# Designing an antibody Fv against RNA polymerase subunit omega

The target is DNA-directed RNA polymerase subunit omega from Campylobacterales.

Target sequence: MDTLRTEEIAAKALKRVHNDRYLLASLIFERVKELGEGAKPLVDMDVKTYKLPDIAMREIAEGKVELTSIEDRE

Starting Fv, numbered sequentially along each chain: VH: QVQLVQSGAEVVKPGASVKVSCKASGYTFNFHILHWVRQAPGQGLEWIGSIIVDFGIPNYAQKFQGRATLTVDTSISTAYMELSRLRSDDTAVYYCTRFSNEYSFYFDVWGKGTTVTVSS VL: DIVMTQTPLSLSVTPGQPASISCKSSQSLQNSYGINYLSWYLQKPGQSPQSLIYKVSDRASGVPDRFSGSGSGTDFTLKISRVEAEDVGVYYCGQSYRLPLTFGSGTKVEIK

Modelled complex:
Amino acid sequence: MDTLRTEEIAAKALKRVHNDRYLLASLIFERVKELGEGAKPLVDMDVKTYKLPDIAMREIAEGKVELTSIEDRE
Amino acid sequence: QVQLVQSGAEVVKPGASVKVSCKASGYTFNFHILHWVRQAPGQGLEWIGSIIVDFGIPNYAQKFQGRATLTVDTSISTAYMELSRLRSDDTAVYYCTRFSNEYSFYFDVWGKGTTVTVSS
Amino acid sequence: DIVMTQTPLSLSVTPGQPASISCKSSQSLQNSYGINYLSWYLQKPGQSPQSLIYKVSDRASGVPDRFSGSGSGTDFTLKISRVEAEDVGVYYCGQSYRLPLTFGSGTKVEIK
């Protein structure tokens, strides 16, 4: 069972955004809004069990959110 | 009885730093994004930054980059805002406030504010 | 940054009469699902701000139905159908669509 710790997930997400904390915070902010409005998690995490920022952070760490959010704004 | 209880008023000199605390009670601290907003005398509301409590990840308005530091201690449900290199125009009431639960994104609970006076 | 422009800067209202406050954003606050992240807050004299309206038109808990919000995109309005003495204070719009979070400059409402 390979459950990453909170710090490890955050570090991986930061690496995905090239250590741009502003971009990371913006991506989490946008994704948490979508999840709260009923969007399906892009990772194997249930909204009933996990906090939305945790789901969003994991999605970013796994590279699943960055392209969708950026492309939608363009 | 959801509450955000802030530390007391501060009088500080220019060039110093101040650290304001915000203790949360009555809700699950990690479930909400916490924010800091200030209000100079007679002025409007100005967002300083936010912190994703569970990860300790802060974000700041550009104006406060390099001067503000937001941290949390989840073991005591407390957030902190430190502002360094204070100037007279940093005199303000500093509020901690939280976003409502995950999908409403408005400030539903506010602290009472901490008055910081920068005086020589 | 999204600039929030409120008008008027102040209102003096006869008790029982309606009041209307405009808030315009420099960019659309609407997401791809049609949700607008615009909120209204009231700061009564000597108090912290309190929430009135979120998502344009949803009333926060305990807020009377004389407060209503409308608008979309970049143009939003708060209406008070009958102003009461307890409604005195400064009203702020705020956007939570994008970081940094920003507020309007405020509208002071007084009873005359």

All structures, and all verdicts on whether binding rises, falls or holds, are computed rather than measured.

## CDR-H1 and other loops

True or false: with heavy-chain N to Q at position 30 and I to F at position 33, the Fv is predicted to bind less well than the starting design? False; it is predicted to bind far better, and becomes the template, the best design so far, on which further mutations are made.

Heavy-chain I33 has no stable contact, whereas F33 reaches target F29 and P53. Heavy-chain N30 only grazes target K51, and Q30 holds nothing steadily. The larger ring probably fills a hydrophobic gap, although the trial does not separate the two mutations.

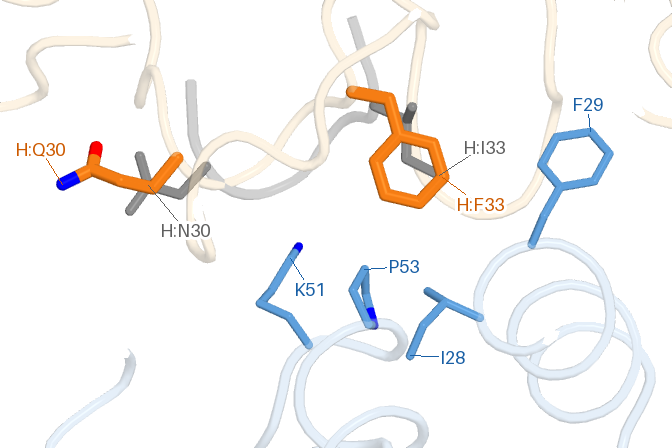
Heavy-chain I to F at position 33 and N to Q at position 30, with old side chains gray, new ones orange, and target I28, F29, K51 and P53 blue. In every panel, a dashed line is a polar contact in that particular model; only those that persist from model to model count as bonds in the text.

Compare the template with a variant carrying heavy-chain F to Y at position 33 and F to L at position 55, plus light-chain Y to N at position 37: which is predicted to bind more tightly? The template, so it stays.

Heavy-chain Y33 keeps target F29 but loses P53. Heavy-chain L55 retains target P53 and M57 while giving up T6, A10 and D54. Light-chain Y37 lies against target K33 and hydrogen-bonds to E37, but the short N37 merely brushes K33. Any of these losses could contribute.

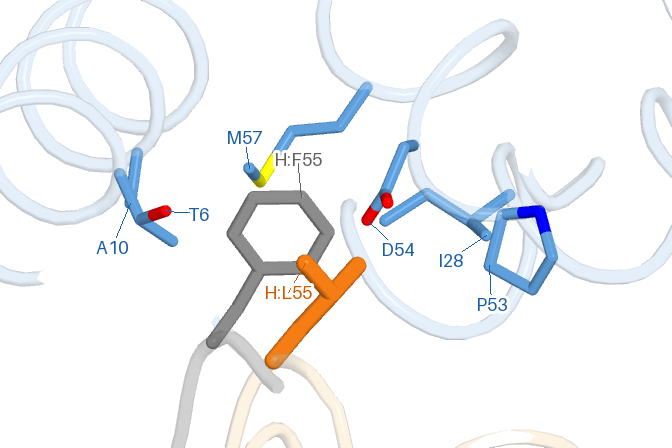
Heavy-chain F to L at position 55, with target T6, A10, P53, D54 and M57.

## The CDR3 loops

Should we expect a weaker or stronger grip from heavy-chain E to Y at position 102, with light-chain S to T at position 96 and L to F at position 99? A stronger one is predicted, and all three enter the template.

Heavy-chain E102 forms a salt bridge with target K51 and a hydrogen bond to the L52 backbone. Tyrosine gives these up, keeps packing against target L52 and P53, and adds V32. Light-chain F99 extends the leucine's contact with target F29 to A25 and S26, while light-chain T96 preserves a backbone hydrogen bond to target K33. Broader aromatic packing seems to outweigh the lost polar bonds.

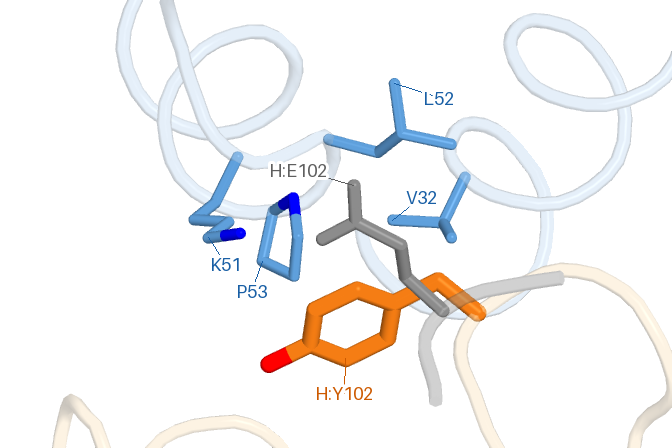
Heavy-chain E to Y at position 102, with target V32, K51, L52 and P53.

Do heavy-chain N to I at position 101 and F to Y at position 105 strengthen binding? No, predicted binding weakens, and neither is kept.

Heavy-chain I101 meets target V32 and P53, where asparagine has no lasting contact. However, heavy-chain Y105 leaves target F29 and V32, keeping K33 and moving to E37 and G36, whose backbone it hydrogen-bonds. Heavy-chain I57 also loses target L24 and A25. The added hydroxyl may draw the ring off a valuable hydrophobic patch.

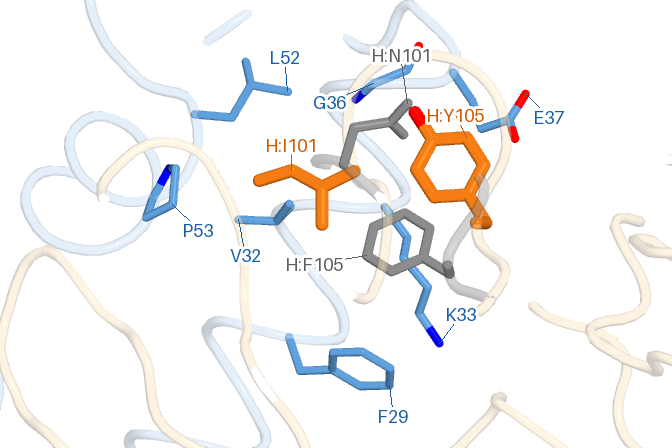
Heavy-chain F to Y at position 105 and N to I at position 101, with target F29, V32, K33, G36, E37 and P53.

## CDR-H2 and its partner loops

Does a variant with heavy-chain I to L at position 57, plus light-chain N to S at position 31 and Y to K at position 33, show enhanced affinity over the template? Yes, computed affinity is enhanced, and it becomes the template.

Heavy-chain L57 adds target R21 to the isoleucine's contacts with L24 and A25. Light-chain S31 turns a glancing contact with target E37 into a hydrogen bond. Light-chain K33 loses the tyrosine's contact with target E34 but stays against E37. Better shape and polar pairing may both help, even though light-chain K55 loses its salt bridge to target E37.

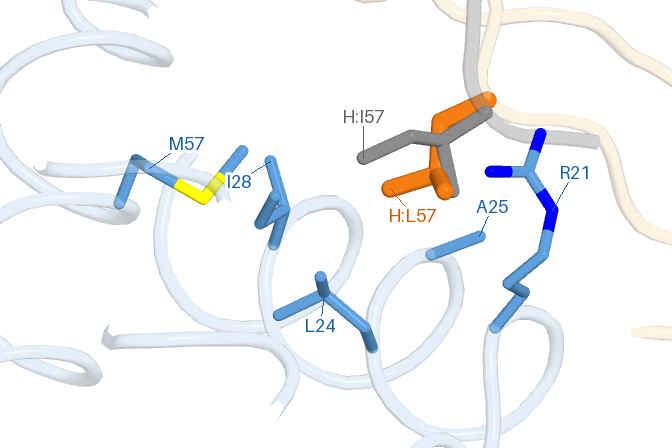
Heavy-chain I to L at position 57, with target R21, L24 and A25.

How should a variant with heavy-chain L to N at position 57, N to F at position 59 and F to Y at position 99 rank against the template? Far below it in predicted binding, so it is dropped.

Heavy-chain N57 only skims target R21, L24 and A25, which leucine covers. Heavy-chain F59 rests on target Y22 but cannot make the asparagine's hydrogen bonds to S26 and the Y22 backbone. Heavy-chain Y99 loses target F29. Polar and nonpolar groups appear misplaced here.

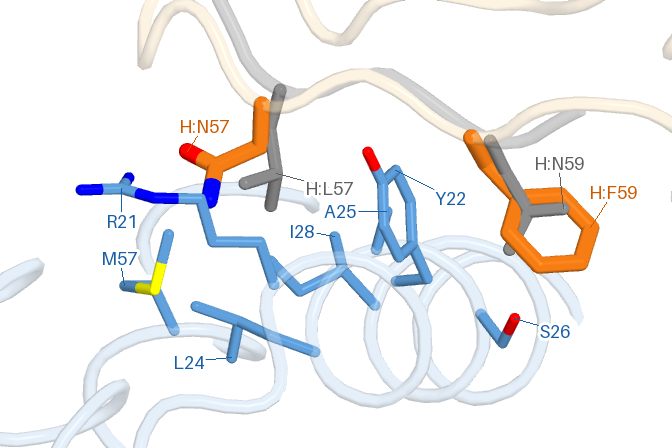
Heavy-chain L to N at position 57 and N to F at position 59, with target R21, Y22, L24, A25 and S26.

True or false: heavy-chain Y to I at position 102, with light-chain Y to W at position 37 and T to L at position 96, lowers predicted binding? True, and the template stands.

Heavy-chain I102 holds target V32 and L52 but loses K51 and P53. Both light-chain replacements keep their predecessors' contacts, including the hydrogen bonds to target E37 and K33. The missing heavy-chain ring is the likeliest cause, though the bulkier light-chain residues may also carry a cost.

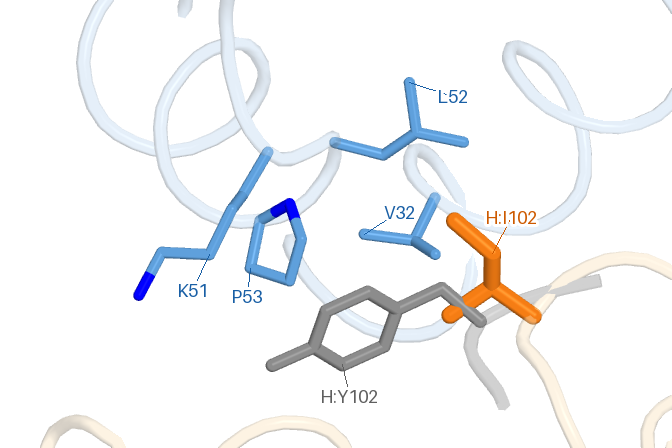
Heavy-chain Y to I at position 102, with target V32, K51, L52 and P53.

Set the template beside a variant with heavy-chain L to R at position 57 and Y to G at position 102: which is modelled to bind more tightly? The template, by a wide margin.

Heavy-chain R57 leaves target R21, L24 and A25 and scarcely reaches A10. Glycine has no side chain to replace the tyrosine's contacts with target V32, K51, L52 and P53. Uncovering two patches at once plausibly explains the large drop.

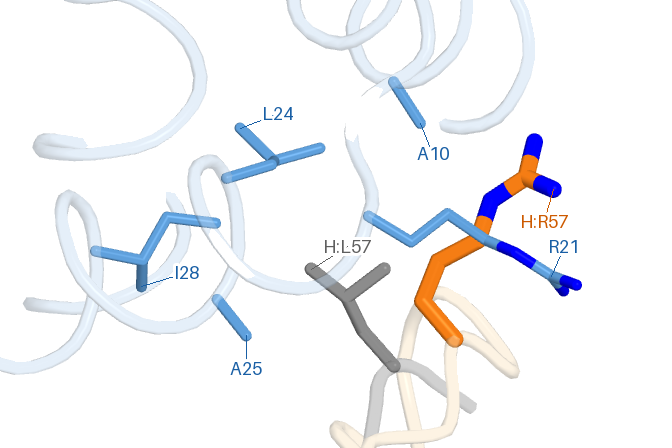
Heavy-chain L to R at position 57, with target A10, R21, L24 and A25.

Would heavy-chain F to Y at position 55 and light-chain S to R at position 32 loosen or tighten the grip? Neither; the predicted grip is essentially unchanged, and the template is retained.

Heavy-chain Y55 keeps target P53 and M57, exchanges I28 for T6 and A10, and hydrogen-bonds to target D54. Light-chain R32 settles against target E74, which serine only grazes. New polar contacts may simply repay the cost of shedding water.

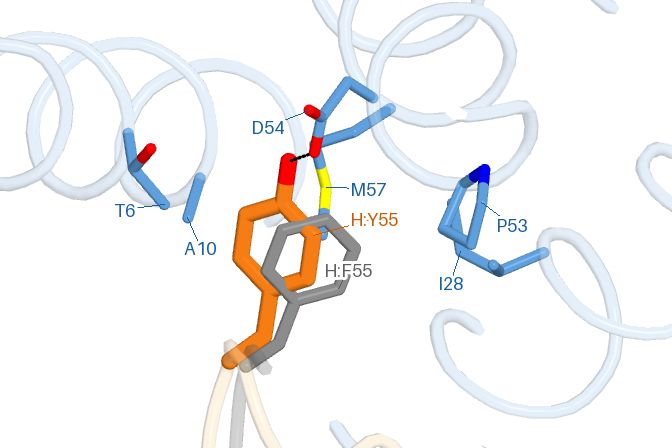
Heavy-chain F to Y at position 55, with target T6, A10, I28, P53, D54 and M57.

## Along the target helix from F29 to E37

Do heavy-chain F to D at position 33 and light-chain Y to M at position 37 strengthen binding? No, predicted binding is far weaker, and both are discarded.

Heavy-chain D33 loses the ring's contact with target V32 and puts a charge near hydrophobic surface, which is probably costly. Light-chain M37 still meets target K33, but loses both the packing and the hydrogen bond with E37.

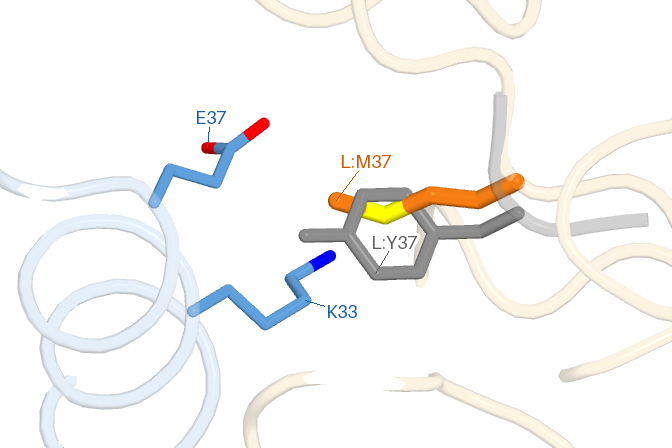
Light-chain Y to M at position 37, with target K33 and E37.

Is affinity enhanced by light-chain S to N at position 31, K to E at position 33 and R to K at position 98? No, computed affinity is diminished, so the template remains.

Light-chain N31 preserves the hydrogen bond to target E37, but light-chain E33 hardly contacts that residue, perhaps because two acids repel. Light-chain K98 loses the arginine's packing and salt bridge with target E30, suggesting that positive charge alone does not secure this pairing.

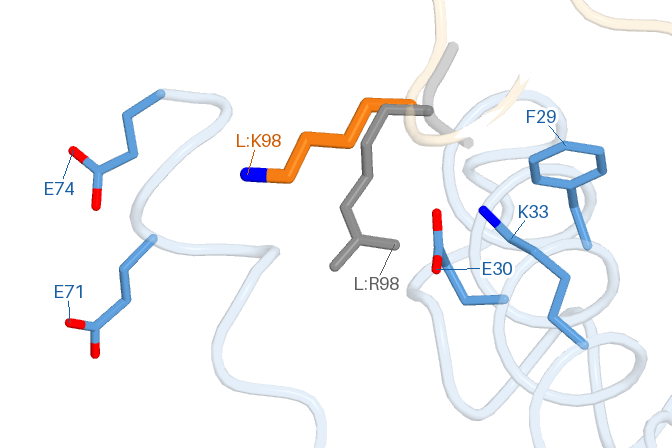
Light-chain R to K at position 98, with target F29, E30 and K33.

Where does a variant with heavy-chain Y to N at position 103, plus light-chain R to Q at position 98 and F to L at position 99, rank in predicted binding? Below the template, which stays.

Heavy-chain N103 only brushes target G36 and L52, where tyrosine packs. Neutral light-chain Q98 forfeits the salt bridge to target E30. Light-chain L99 keeps target S26 and F29, so the contacts point more toward the other two mutations.

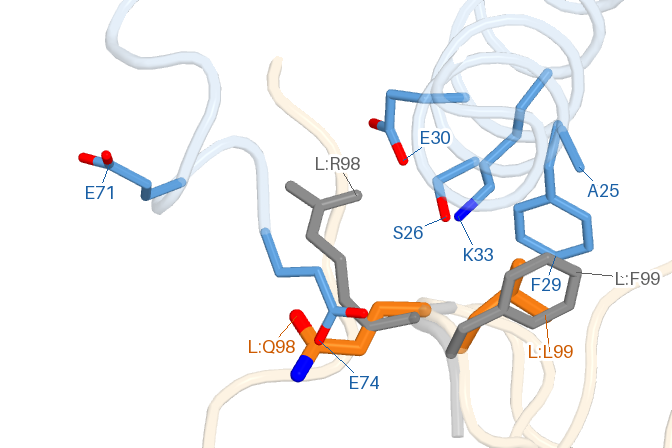
Light-chain F to L at position 99 and R to Q at position 98, with target S26, F29, E30 and K33.

## Across the heavy-chain and light-chain surfaces

True or false: with heavy-chain D to G at position 54, L to K at position 57 and F to M at position 105, predicted binding falls short of the template's? True, by a long way, and none is kept.

Heavy-chain G54 removes an acid near target D54, which should relieve repulsion, and heavy-chain M105 retains target F29, V32 and K33. Heavy-chain K57, however, trades the leucine's packing for faint contacts with target L14, R21 and A25. That loss may dominate, possibly aggravated by a more flexible loop.

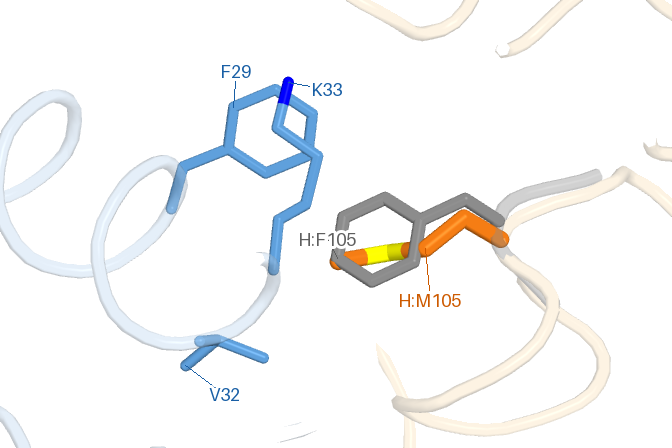
Heavy-chain F to M at position 105, with target F29, V32 and K33.

Which is expected to bind more tightly, the template or a variant with heavy-chain F to L at position 33 and L to N at position 57, plus light-chain Y to H at position 37? The template, by far.

In the template, these positions contact target V32, the R21, L24 and A25 patch, and K33 and E37, respectively. The variant cannot be placed reliably on the target, so its contacts offer no explanation.

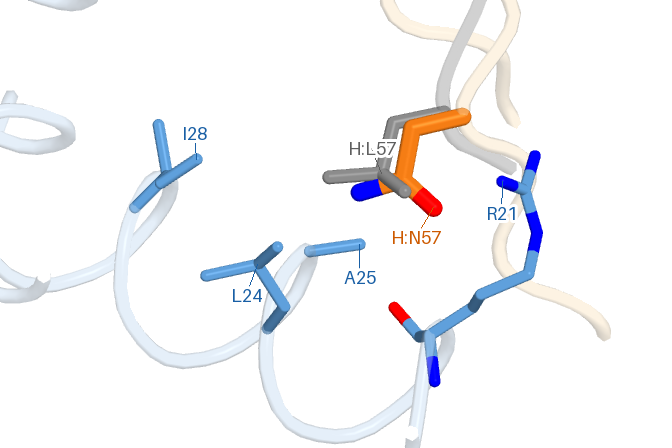
Heavy-chain L to N at position 57, overlaid on the template's pose, with target R21, L24, A25 and I28.

Is the grip weakened or strengthened by heavy-chain F to V at position 33, with light-chain Y to Q at position 37 and R to S at position 98? It is predicted to weaken, leaving the template in place.

Heavy-chain V33 loses target V32, light-chain Q37 loses target K33 and the hydrogen bond to E37, and light-chain S98 loses the salt bridge to target E30. Each smaller side chain seems to lack the necessary reach or chemistry.

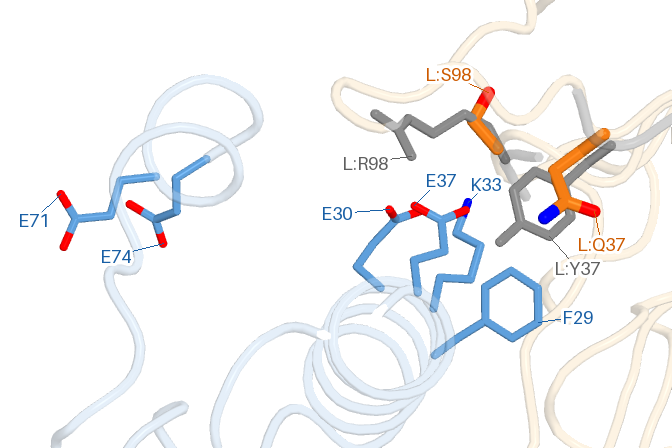
Light-chain R to S at position 98 and Y to Q at position 37, with target E30, K33 and E37.

## The whole interface

The best design combines the mutations of the first, third and fifth trials: heavy-chain Q30, F33, L57 and Y102, and light-chain S31, K33, T96 and F99. It is predicted to bind far better than the start, with a confidently modelled interface.

Its sequence: VH: QVQLVQSGAEVVKPGASVKVSCKASGYTFQFHFLHWVRQAPGQGLEWIGSIIVDFGLPNYAQKFQGRATLTVDTSISTAYMELSRLRSDDTAVYYCTRFSNYYSFYFDVWGKGTTVTVSS VL: DIVMTQTPLSLSVTPGQPASISCKSSQSLQSSKGINYLSWYLQKPGQSPQSLIYKVSDRASGVPDRFSGSGSGTDFTLKISRVEAEDVGVYYCGQTYRFPLTFGSGTKVEIK

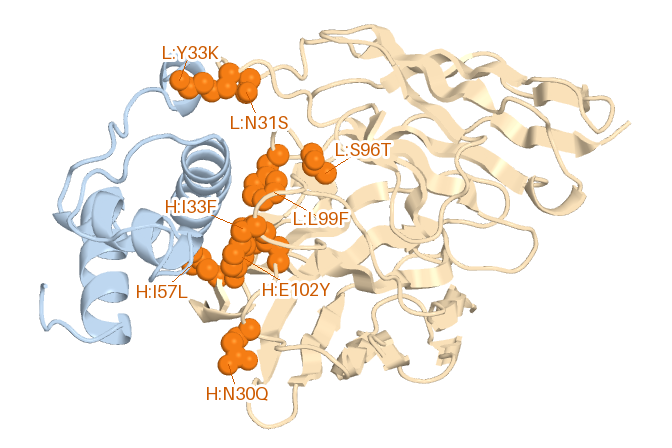
The final complex, with the target pale blue, the binder pale orange and the mutated side chains as orange spheres.

What does this target want from a binder? Every trial combines mutations, so preferences at single positions are inferences.

The predictions favor aromatic rings over target I28, F29, V32, L52 and P53, supplied by heavy-chain F33, F55, F99, Y102, Y103 and F105 and light-chain F99. Tyrosine appears tolerated at heavy-chain position 55. Along target R21 to S26, they favor leucine at heavy-chain position 57 and a hydrogen-bonding asparagine at 59. The charged surface suits light-chain R98 opposite target E30, and light-chain S31, K33 and Y37 around target E37.

The predictions disfavor polar or charged residues at heavy-chain position 57, smaller side chains at heavy-chain 33 and 102, and added hydroxyls at heavy-chain 33, 99 and 105. Every variant that replaces light-chain Y37 or R98 is also predicted to bind less well.